The target was a Dabb family protein from Bacillaceae.

Target sequence: MVEHLTFINFGNEEIEDKKVDLIDKIKAFNNHIPGVIDAQAGENFKEGFDFGISIRFKDKKSFEEYIPHPKHQEVASLLREMEMSDFTVVDFEF

Starting nanobody, numbered sequentially along the chain: QVQLVESGGALVQPGGSLRLSCAASGFTLSFNTVRWYRQAPGKEREWVAGMLWEFDATSYEDSVKGRFTISRDDARNTVYLQMNSLKPEDTAVYYCNVGSRRDYWGQGTQVTVSS

This is the structural model for those sequences.
Amino acid sequence: MVEHLTFINFGNEEIEDKKVDLIDKIKAFNNHIPGVIDAQAGENFKEGFDFGISIRFKDKKSFEEYIPHPKHQEVASLLREMEMSDFTVVDFEF
Amino acid sequence: QVQLVESGGALVQPGGSLRLSCAASGFTLSFNTVRWYRQAPGKEREWVAGMLWEFDATSYEDSVKGRFTISRDDARNTVYLQMNSLKPEDTAVYYCNVGSRRDYWGQGTQVTVSS
């Protein structure tokens, strides 16, 4: 399995409606994207990055196929509108 | 051996352009966040631009928006910073960073904008 973790800071506080939409779209990935086992997203309730995304894939091939998928591209378009100020990624197999 | 090598820094006149390169070896840029930083003499290193590979999403510090463009060539394992309309305040050593902030840093390339 593959775990894909993305952590994001947003530079603009006036994006709350977009955050809700973002969370809903990400949480729906396992219903629409083959090889996604689970997908979660939310705001950080502690110190650190503002927002976290966690996506679990069956394998590396499923992760590669996820990138061009239309539902993933919807999230990518939304993120481009939200003006991220910082981000980092952790990917691991298990 | 994991390595990042910045290049392309030069002395240019105000209004000029430069393209910086950051070549990675010993690891692949694919699936990695890429960032450019700069440090002027006597100042702290400041973030300039970043790219989140997965979403093809870029972000820029306000003073460089519209003038600088981050891009990459995965086949050459290289990231670029195209700098246009350069100003004296852009004078600094420019660094690329890949992965987490503590993982991989280059040695830097000097950009000097001066008449």

All structures and outcomes described here were predicted by computation, and none was measured experimentally.

## Mutant 1: T33N

Predicted binding of the target improved after T33N. In the binder's CDR1, Asn33 lay against the target's strand residue Phe87, as threonine had done, while the binder's Ser59 gained a contact with the target's Met84. The unbranched amide may have let the binder settle more closely, although the contacts offered little explanation. This mutant became the running best.

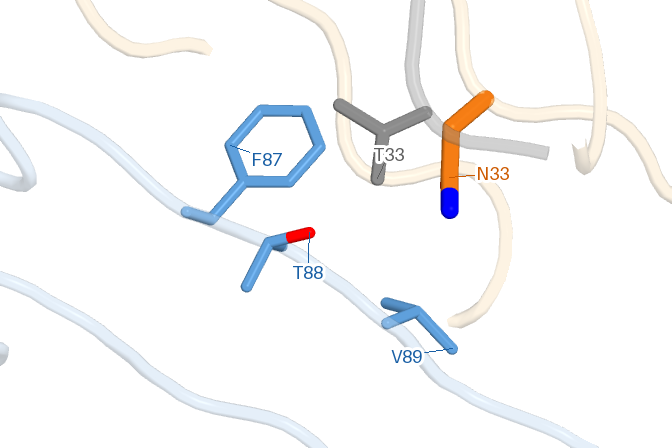
T33N beside the target's Phe87, Thr88 and Val89, with the old side chain in gray, the new one in orange and target residues in blue. Dashes in these pictures mark polar contacts in a single prediction; a bond that most other predictions lack is treated as absent in the text.

## Mutant 2: L52S + D56E + S59K

For L52S + D56E + S59K, the prediction was much worse binding, and the complex could not be modelled reliably. In CDR2, Leu52 had rested against the target's Met84 and Phe87, Ser59 had met Met84 and Ser85, and Asp56 had only grazed Arg80. Losing a hydrophobic side chain and placing a charge near Met84 were both plausible costs, but could not be separated.

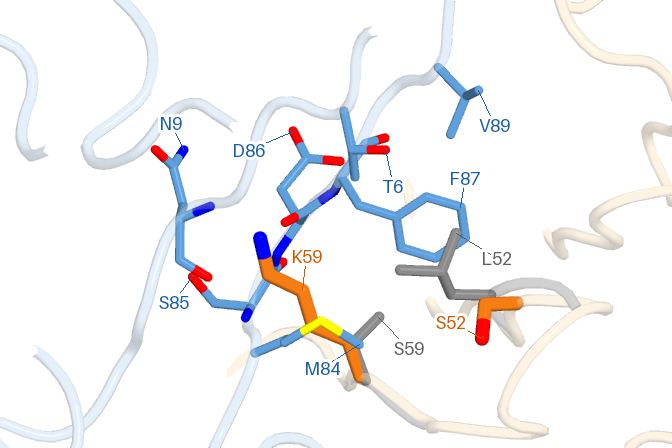
S59K and L52S laid onto the earlier design's pose, near the target's Met84, Ser85 and Phe87.

## Mutant 3: E54I + S59Y

E54I + S59Y was expected to weaken the complex greatly, and no dependable binding mode emerged. The binder's Glu54, in CDR2, had hydrogen-bonded to the target's His4, Tyr66 and His72, which an isoleucine side chain cannot do. Tyrosine at binder position 59 may also have been too bulky beside the target's Met84 and Ser85.

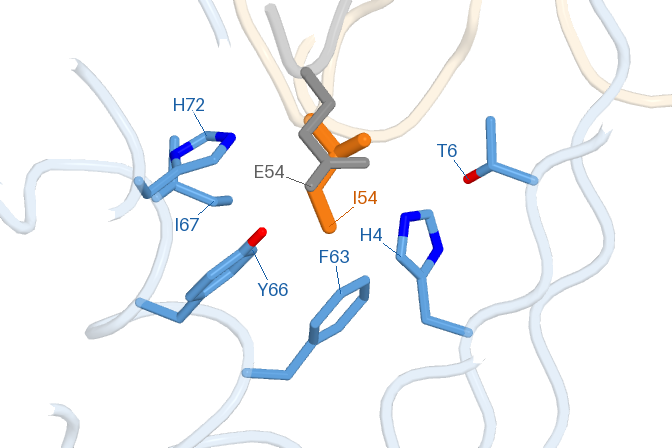
E54I among the target's His4, Tyr66 and His72.

## Mutant 4: S100N

Predicted binding remained comparable after S100N. Ser100, in the binder's CDR3, had made no lasting contact, whereas asparagine formed a hydrogen bond to the backbone of the target's Val89. Such a bond may do little more than replace one to water, which would account for the lack of benefit. Mutant 1 remained the running best.

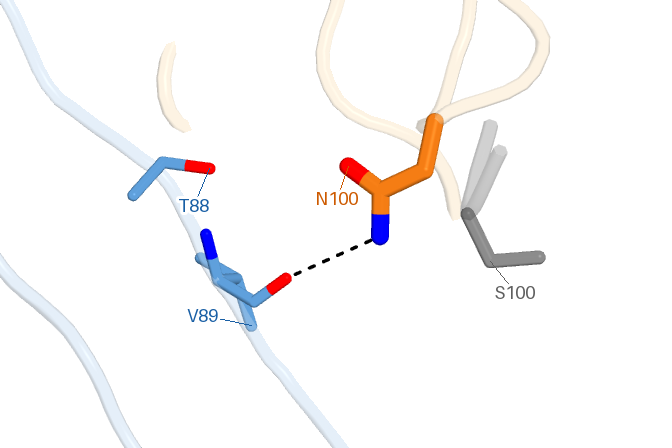
S100N beside the target's Thr88 and Val89.

## Mutant 5: G99L

The likely result of G99L was worse binding. Neither glycine nor leucine at this CDR3 position engaged the target consistently, so the contacts did not explain the decline. In this sequence context, the added hydrophobic side chain found no partner, and it was not retained.

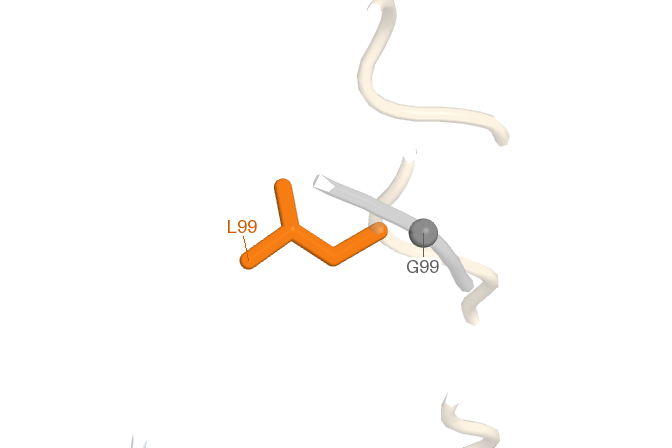
G99L, with no target residue close enough to be drawn.

## Mutant 6: R35K + G50I + F55D

R35K + G50I + F55D was expected to destabilize the complex severely, leaving the binder's placement uncertain. Its Phe55, in CDR2, had lain against His72, Val75, Ala76 and Leu79 on a target helix, a largely nonpolar surface ill suited to aspartate. The binder's Arg35 had hydrogen-bonded to the backbone of the target's Phe87, which the shorter lysine might not reach. Isoleucine also added bulk where Gly50 had skimmed Phe87. Any of these could have contributed.

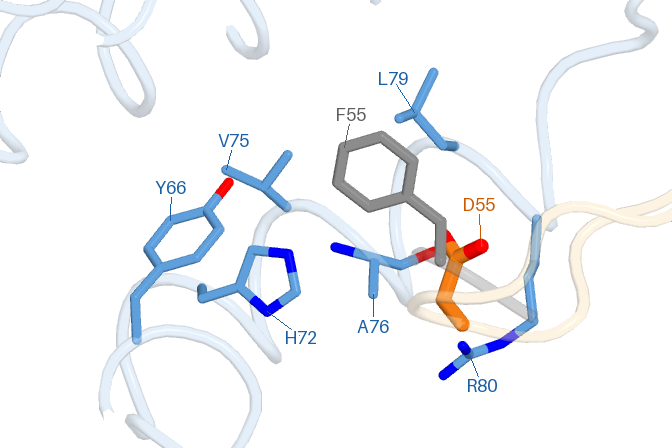
F55D laid onto the earlier design's pose, facing the target's His72, Val75, Ala76 and Leu79.

## Mutant 7: M51A + E54D + F55D

Predicted binding deteriorated sharply after M51A + E54D + F55D, with no trustworthy model of the complex. The binder's Met51 had been marginal to the target's Phe87, so its two neighbours in CDR2 were the likelier causes. Aspartate at position 54 kept the charge but perhaps lacked the reach for the target's His4, Tyr66 and His72, while position 55 again lost its aromatic ring.

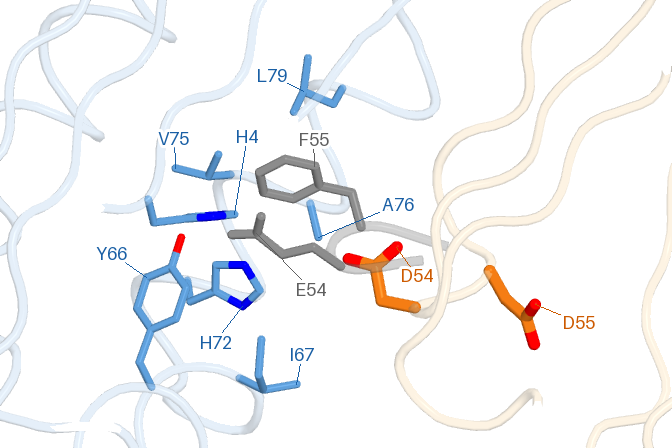
F55D and E54D laid onto the earlier design's pose, near the target's His4, Tyr66, His72 and Leu79.

## Mutant 8: F31Y + S59A + S100N

For F31Y + S59A + S100N, the prediction was better binding. The binder's Ala59 kept serine's contacts with the target's Met84 and Ser85 and added Phe87, while the adjacent framework residue Tyr60 gained a backbone-to-backbone hydrogen bond with Met84. Binder positions 31 and 100 made no persistent contact before or after. A small nonpolar side chain at 59 may have allowed a closer approach, although S59A was never tested alone. All three substitutions entered the running best.

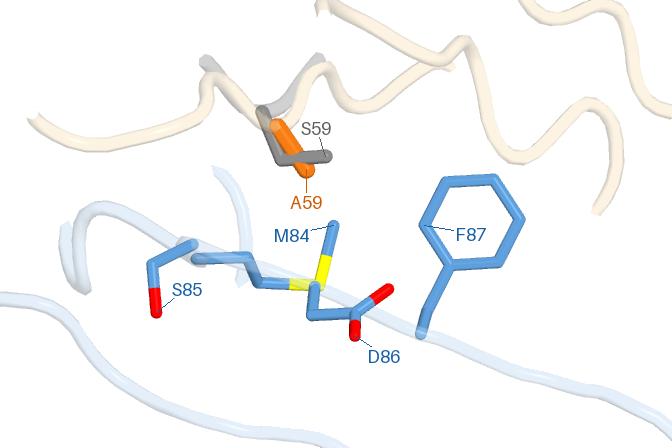
S59A against the target's Met84, Ser85 and Phe87.

## Mutant 9: R35L + D56E

R35L + D56E was expected to weaken the complex. Leucine preserved the contact between binder position 35 and the target's Phe87, and Glu56 remained as peripheral to the target's Arg80 as aspartate had been. The contacts therefore gave no clear cause. Leucine could not, however, offer the salt bridge that Arg35 had formed with the target's Asp86 in the starting design.

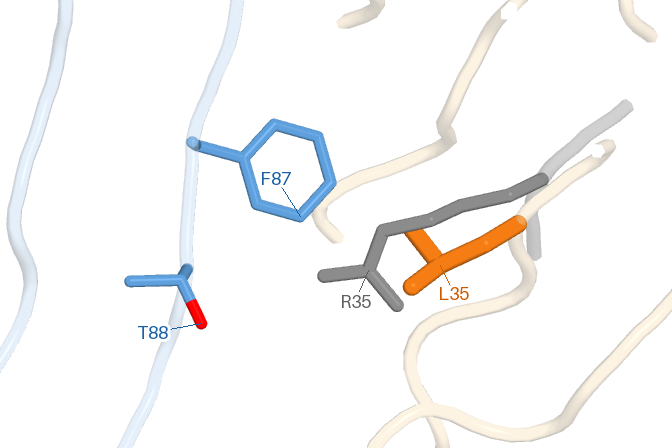
R35L beside the target's Phe87 and Thr88.

## Mutant 10: N32S + G99L

Predicted binding improved after N32S + G99L. The binder's Leu99 now lay along the target's Phe87, Thr88 and Val89, a strand surface suited to a hydrophobic side chain. Its Arg35 also exchanged nonpolar contact with Phe87 for a salt bridge to Asp86. Position 32, in CDR1, stayed clear of the target. Because G99L had been unfavorable in mutant 5, leucine's fit apparently depended on Ser32, on the substitutions from mutant 8, or on both. This mutant became the running best.

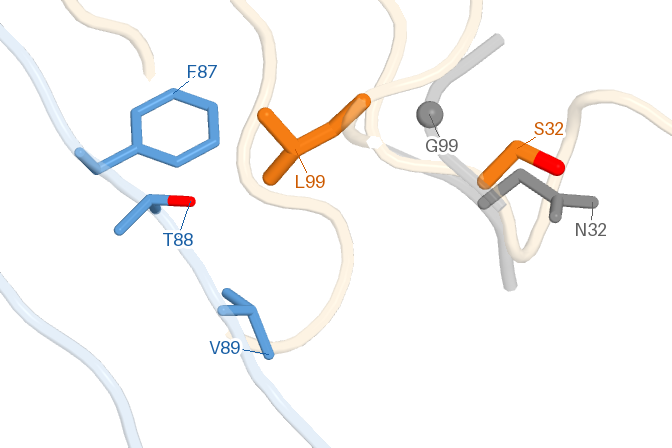
G99L and N32S, with the target's Phe87, Thr88 and Val89.

## Mutant 11: W53L

The likely result of W53L was far worse binding. Trp53, in the binder's CDR2, had covered the target's helical residues Phe63 and Ile67, whereas leucine held on to neither. The binder's Asn33 also lost its contact with the target's Phe87. Hydrophobicity alone was evidently insufficient, and the reach and broad face of the indole ring probably mattered.

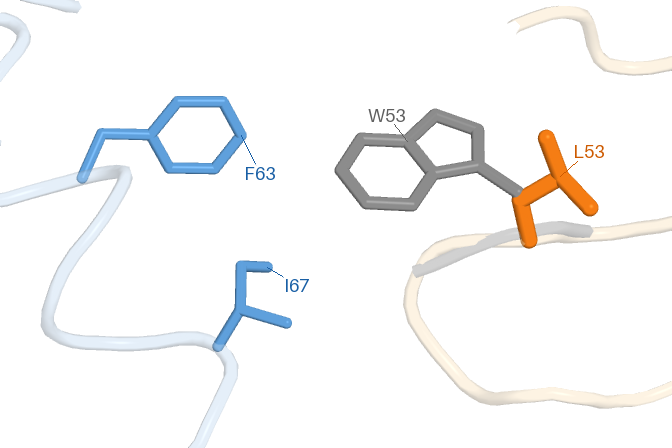
W53L opposite the target's Phe63 and Ile67.

## Mutant 12: N33D + N100S

N33D + N100S was expected to loosen the complex. The binder's Asp33 still touched the target's Phe87, but placed a negative charge beside a nonpolar ring. Ser100 lost the hydrogen bond that Asn100 made to the target's Val89 backbone in the running best. Since that bond had brought no evident gain in mutant 4, the charge was the stronger suspect, although the background had since changed.

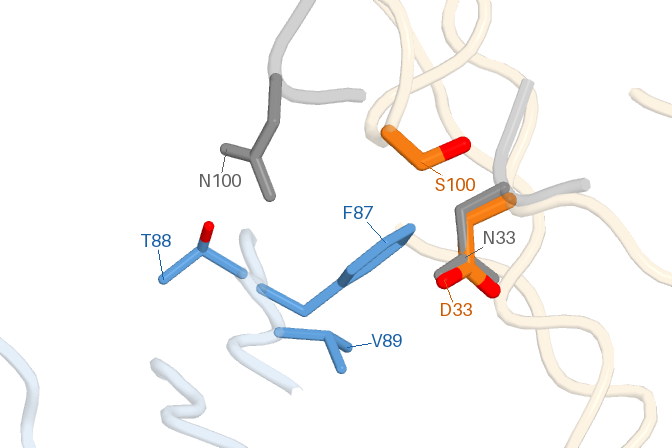
N33D and N100S near the target's Phe87, Thr88 and Val89.

## Mutant 13: T58Y + L99Y

Predicted binding deteriorated after T58Y + L99Y. Tyrosine at binder position 58, like threonine, only brushed the target's Met84. At position 99 it kept none of leucine's contacts with the target's Phe87, Thr88 and Val89, and the salt bridge from the binder's Arg35 to Asp86 disappeared. The larger, rigid ring probably fitted poorly against this strand.

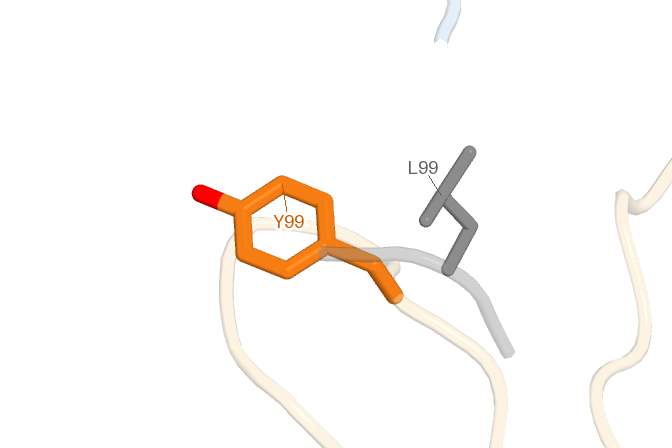
L99Y with the old binder laid onto the new pose, and no target residue close enough to be drawn.

## Mutant 14: R35Q + D56S

For R35Q + D56S, the prediction was worse binding. The binder's Arg35 had provided a salt bridge to the target's Asp86 and a hydrogen bond to the Phe87 backbone. The shorter, neutral glutamine made neither and scarcely reached Phe87. Binder position 56 remained at the fringe of the target's Arg80, so the loss of arginine seemed the more likely cause.

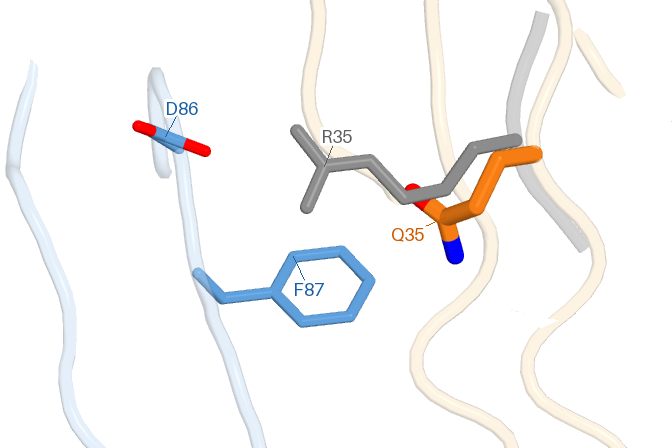
R35Q near the target's Asp86 and Phe87.

## Mutant 15: L52I + L99I

L52I + L99I was expected to weaken the complex. Both isoleucines retained the target's Phe87, but Ile52 lost Met84, and Ile99 lost Thr88 and Val89. The binder's Phe55 also slipped from the target's Val75, while Glu54 gained contact with His72. As the isomers are similarly hydrophobic, shape was the probable cause, with isoleucine's branch near the backbone limiting its reach.

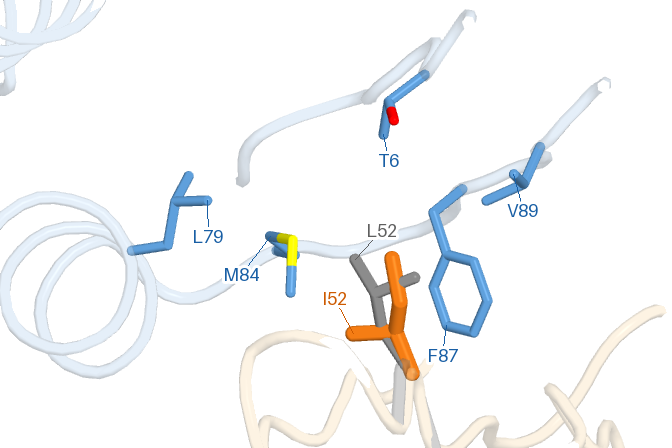
L52I near the target's Met84, Phe87 and Val89.

## Mutant 16: N33D + R35N + L99R

Predicted binding fell steeply after N33D + R35N + L99R. The binder's Asn35 lost both polar links to the target's Asp86 and Phe87, and Arg99 merely grazed Thr88 where leucine had covered the strand. Asp33 stayed against Phe87, again bringing a charge to the ring. The binder's Glu54 gained contact with the target's His72, but this apparently could not offset the combined losses along the strand.

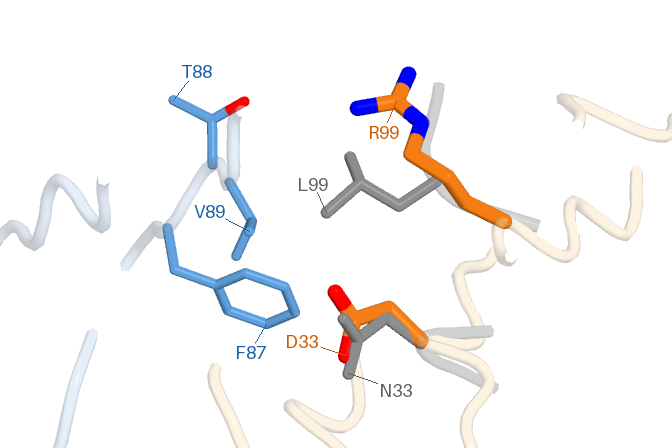
L99R and N33D with the old binder laid onto the new pose, near the target's Phe87, Thr88 and Val89.

## Mutant 17: L52F + A57W + N100H

The likely result of L52F + A57W + N100H was far worse binding, and the binder could not be positioned reliably. Its Leu52 had fitted against the target's Met84 and Phe87, and Ala57 had lain just within reach of Arg80 and Met84. Two aromatic rings may have overcrowded this part of CDR2. The substitution of Asn100 also removed the amide that had bonded to the target's Val89 backbone.

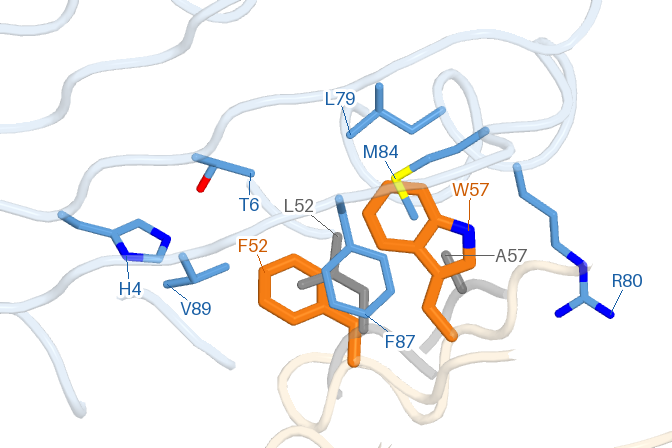
L52F and A57W near the target's Leu79, Arg80, Met84 and Phe87.

## Mutant 18: L52Y

L52Y was expected to weaken the complex greatly. The binder's Tyr52 nevertheless kept the target's Met84 and Phe87, reached Val89, and both touched and hydrogen-bonded to Thr6. These added contacts did not explain the result. The larger ring may have strained the fit of CDR2, or buried its hydroxyl at a cost that the new bond did not repay.

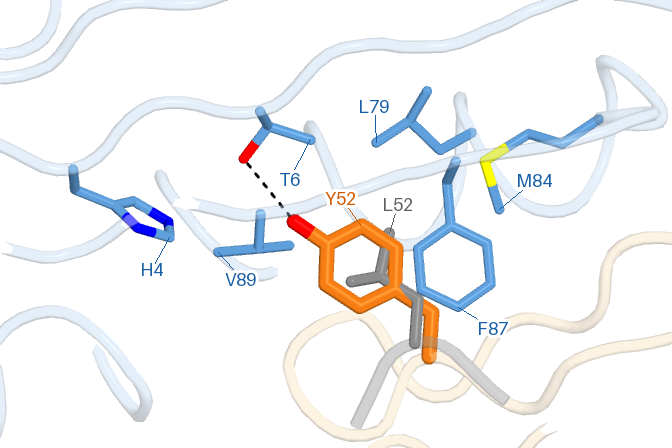
L52Y among the target's Thr6, Met84, Phe87 and Val89.

## Mutant 19: E54Y + L99I

Predicted binding deteriorated markedly after E54Y + L99I, and no credible arrangement of the complex was found. The binder's Glu54 had hydrogen-bonded to the target's His4, Tyr66 and His72, a network that a bulky, neutral phenol was unlikely to reproduce. Ile99 may have added to the loss, having covered less of the target strand than leucine in mutant 15.

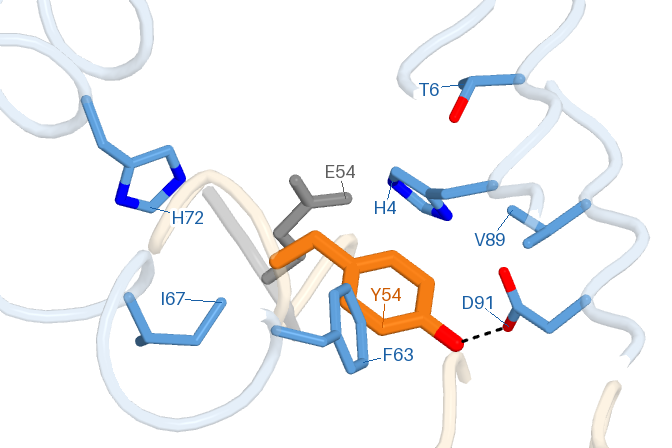
E54Y near the target's His4, Ile67 and His72.

## The final design and the target's preferences

The best design overall was mutant 10, which carried F31Y + N32S + T33N + S59A + G99L + S100N. It was predicted to bind far better than the starting nanobody, through a confidently modelled interface.

Final sequence: QVQLVESGGALVQPGGSLRLSCAASGFTLSYSNVRWYRQAPGKEREWVAGMLWEFDATAYEDSVKGRFTISRDDARNTVYLQMNSLKPEDTAVYYCNVLNRRDYWGQGTQVTVSS

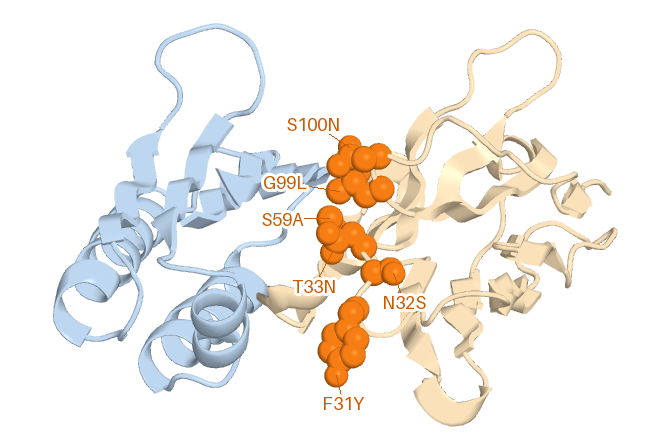
The whole final complex, with the target in pale blue, the binder in pale orange and the side chains that differ from the start as orange spheres.

Against the target's helices, the predictions favored keeping the original CDR2 residues. The binder's Trp53 supplied a large aromatic face for Phe63 and Ile67. Glu54 offered a long acidic side chain to His4, Tyr66 and His72. Phe55 covered His72, Val75, Ala76 and Leu79, and its backbone hydrogen-bonded to Arg80. Positions 54 and 55 were only changed alongside others, so their individual importance remained an inference.

Along the target's segment from Met84 to Val89, the predictions favored closely fitting aliphatic side chains: leucine at binder position 52 for Met84 and Phe87, alanine at 59 beside the same pair, and leucine at 99 for Phe87 to Val89, the last only in a suitable background. A neutral asparagine at 33 suited Phe87, and arginine at 35 engaged both Asp86 and the Phe87 backbone. The binder's framework contributed Trp47 against Asp86 and a backbone bond from Tyr60 to Met84, while Asn100 added a bond of uncertain value to Val89.

The predictions disfavored shrinking Trp53 to leucine and enlarging Leu52 to tyrosine, each of which was costly alone. They also went against mutants that replaced Arg35 or Glu54, put aspartate at 33 or 55, placed bulky residues at 59, or exchanged either Leu52 or Leu99, even for isoleucine. Throughout, they favored side chains matched to the local shape and polarity over those that simply added contacts.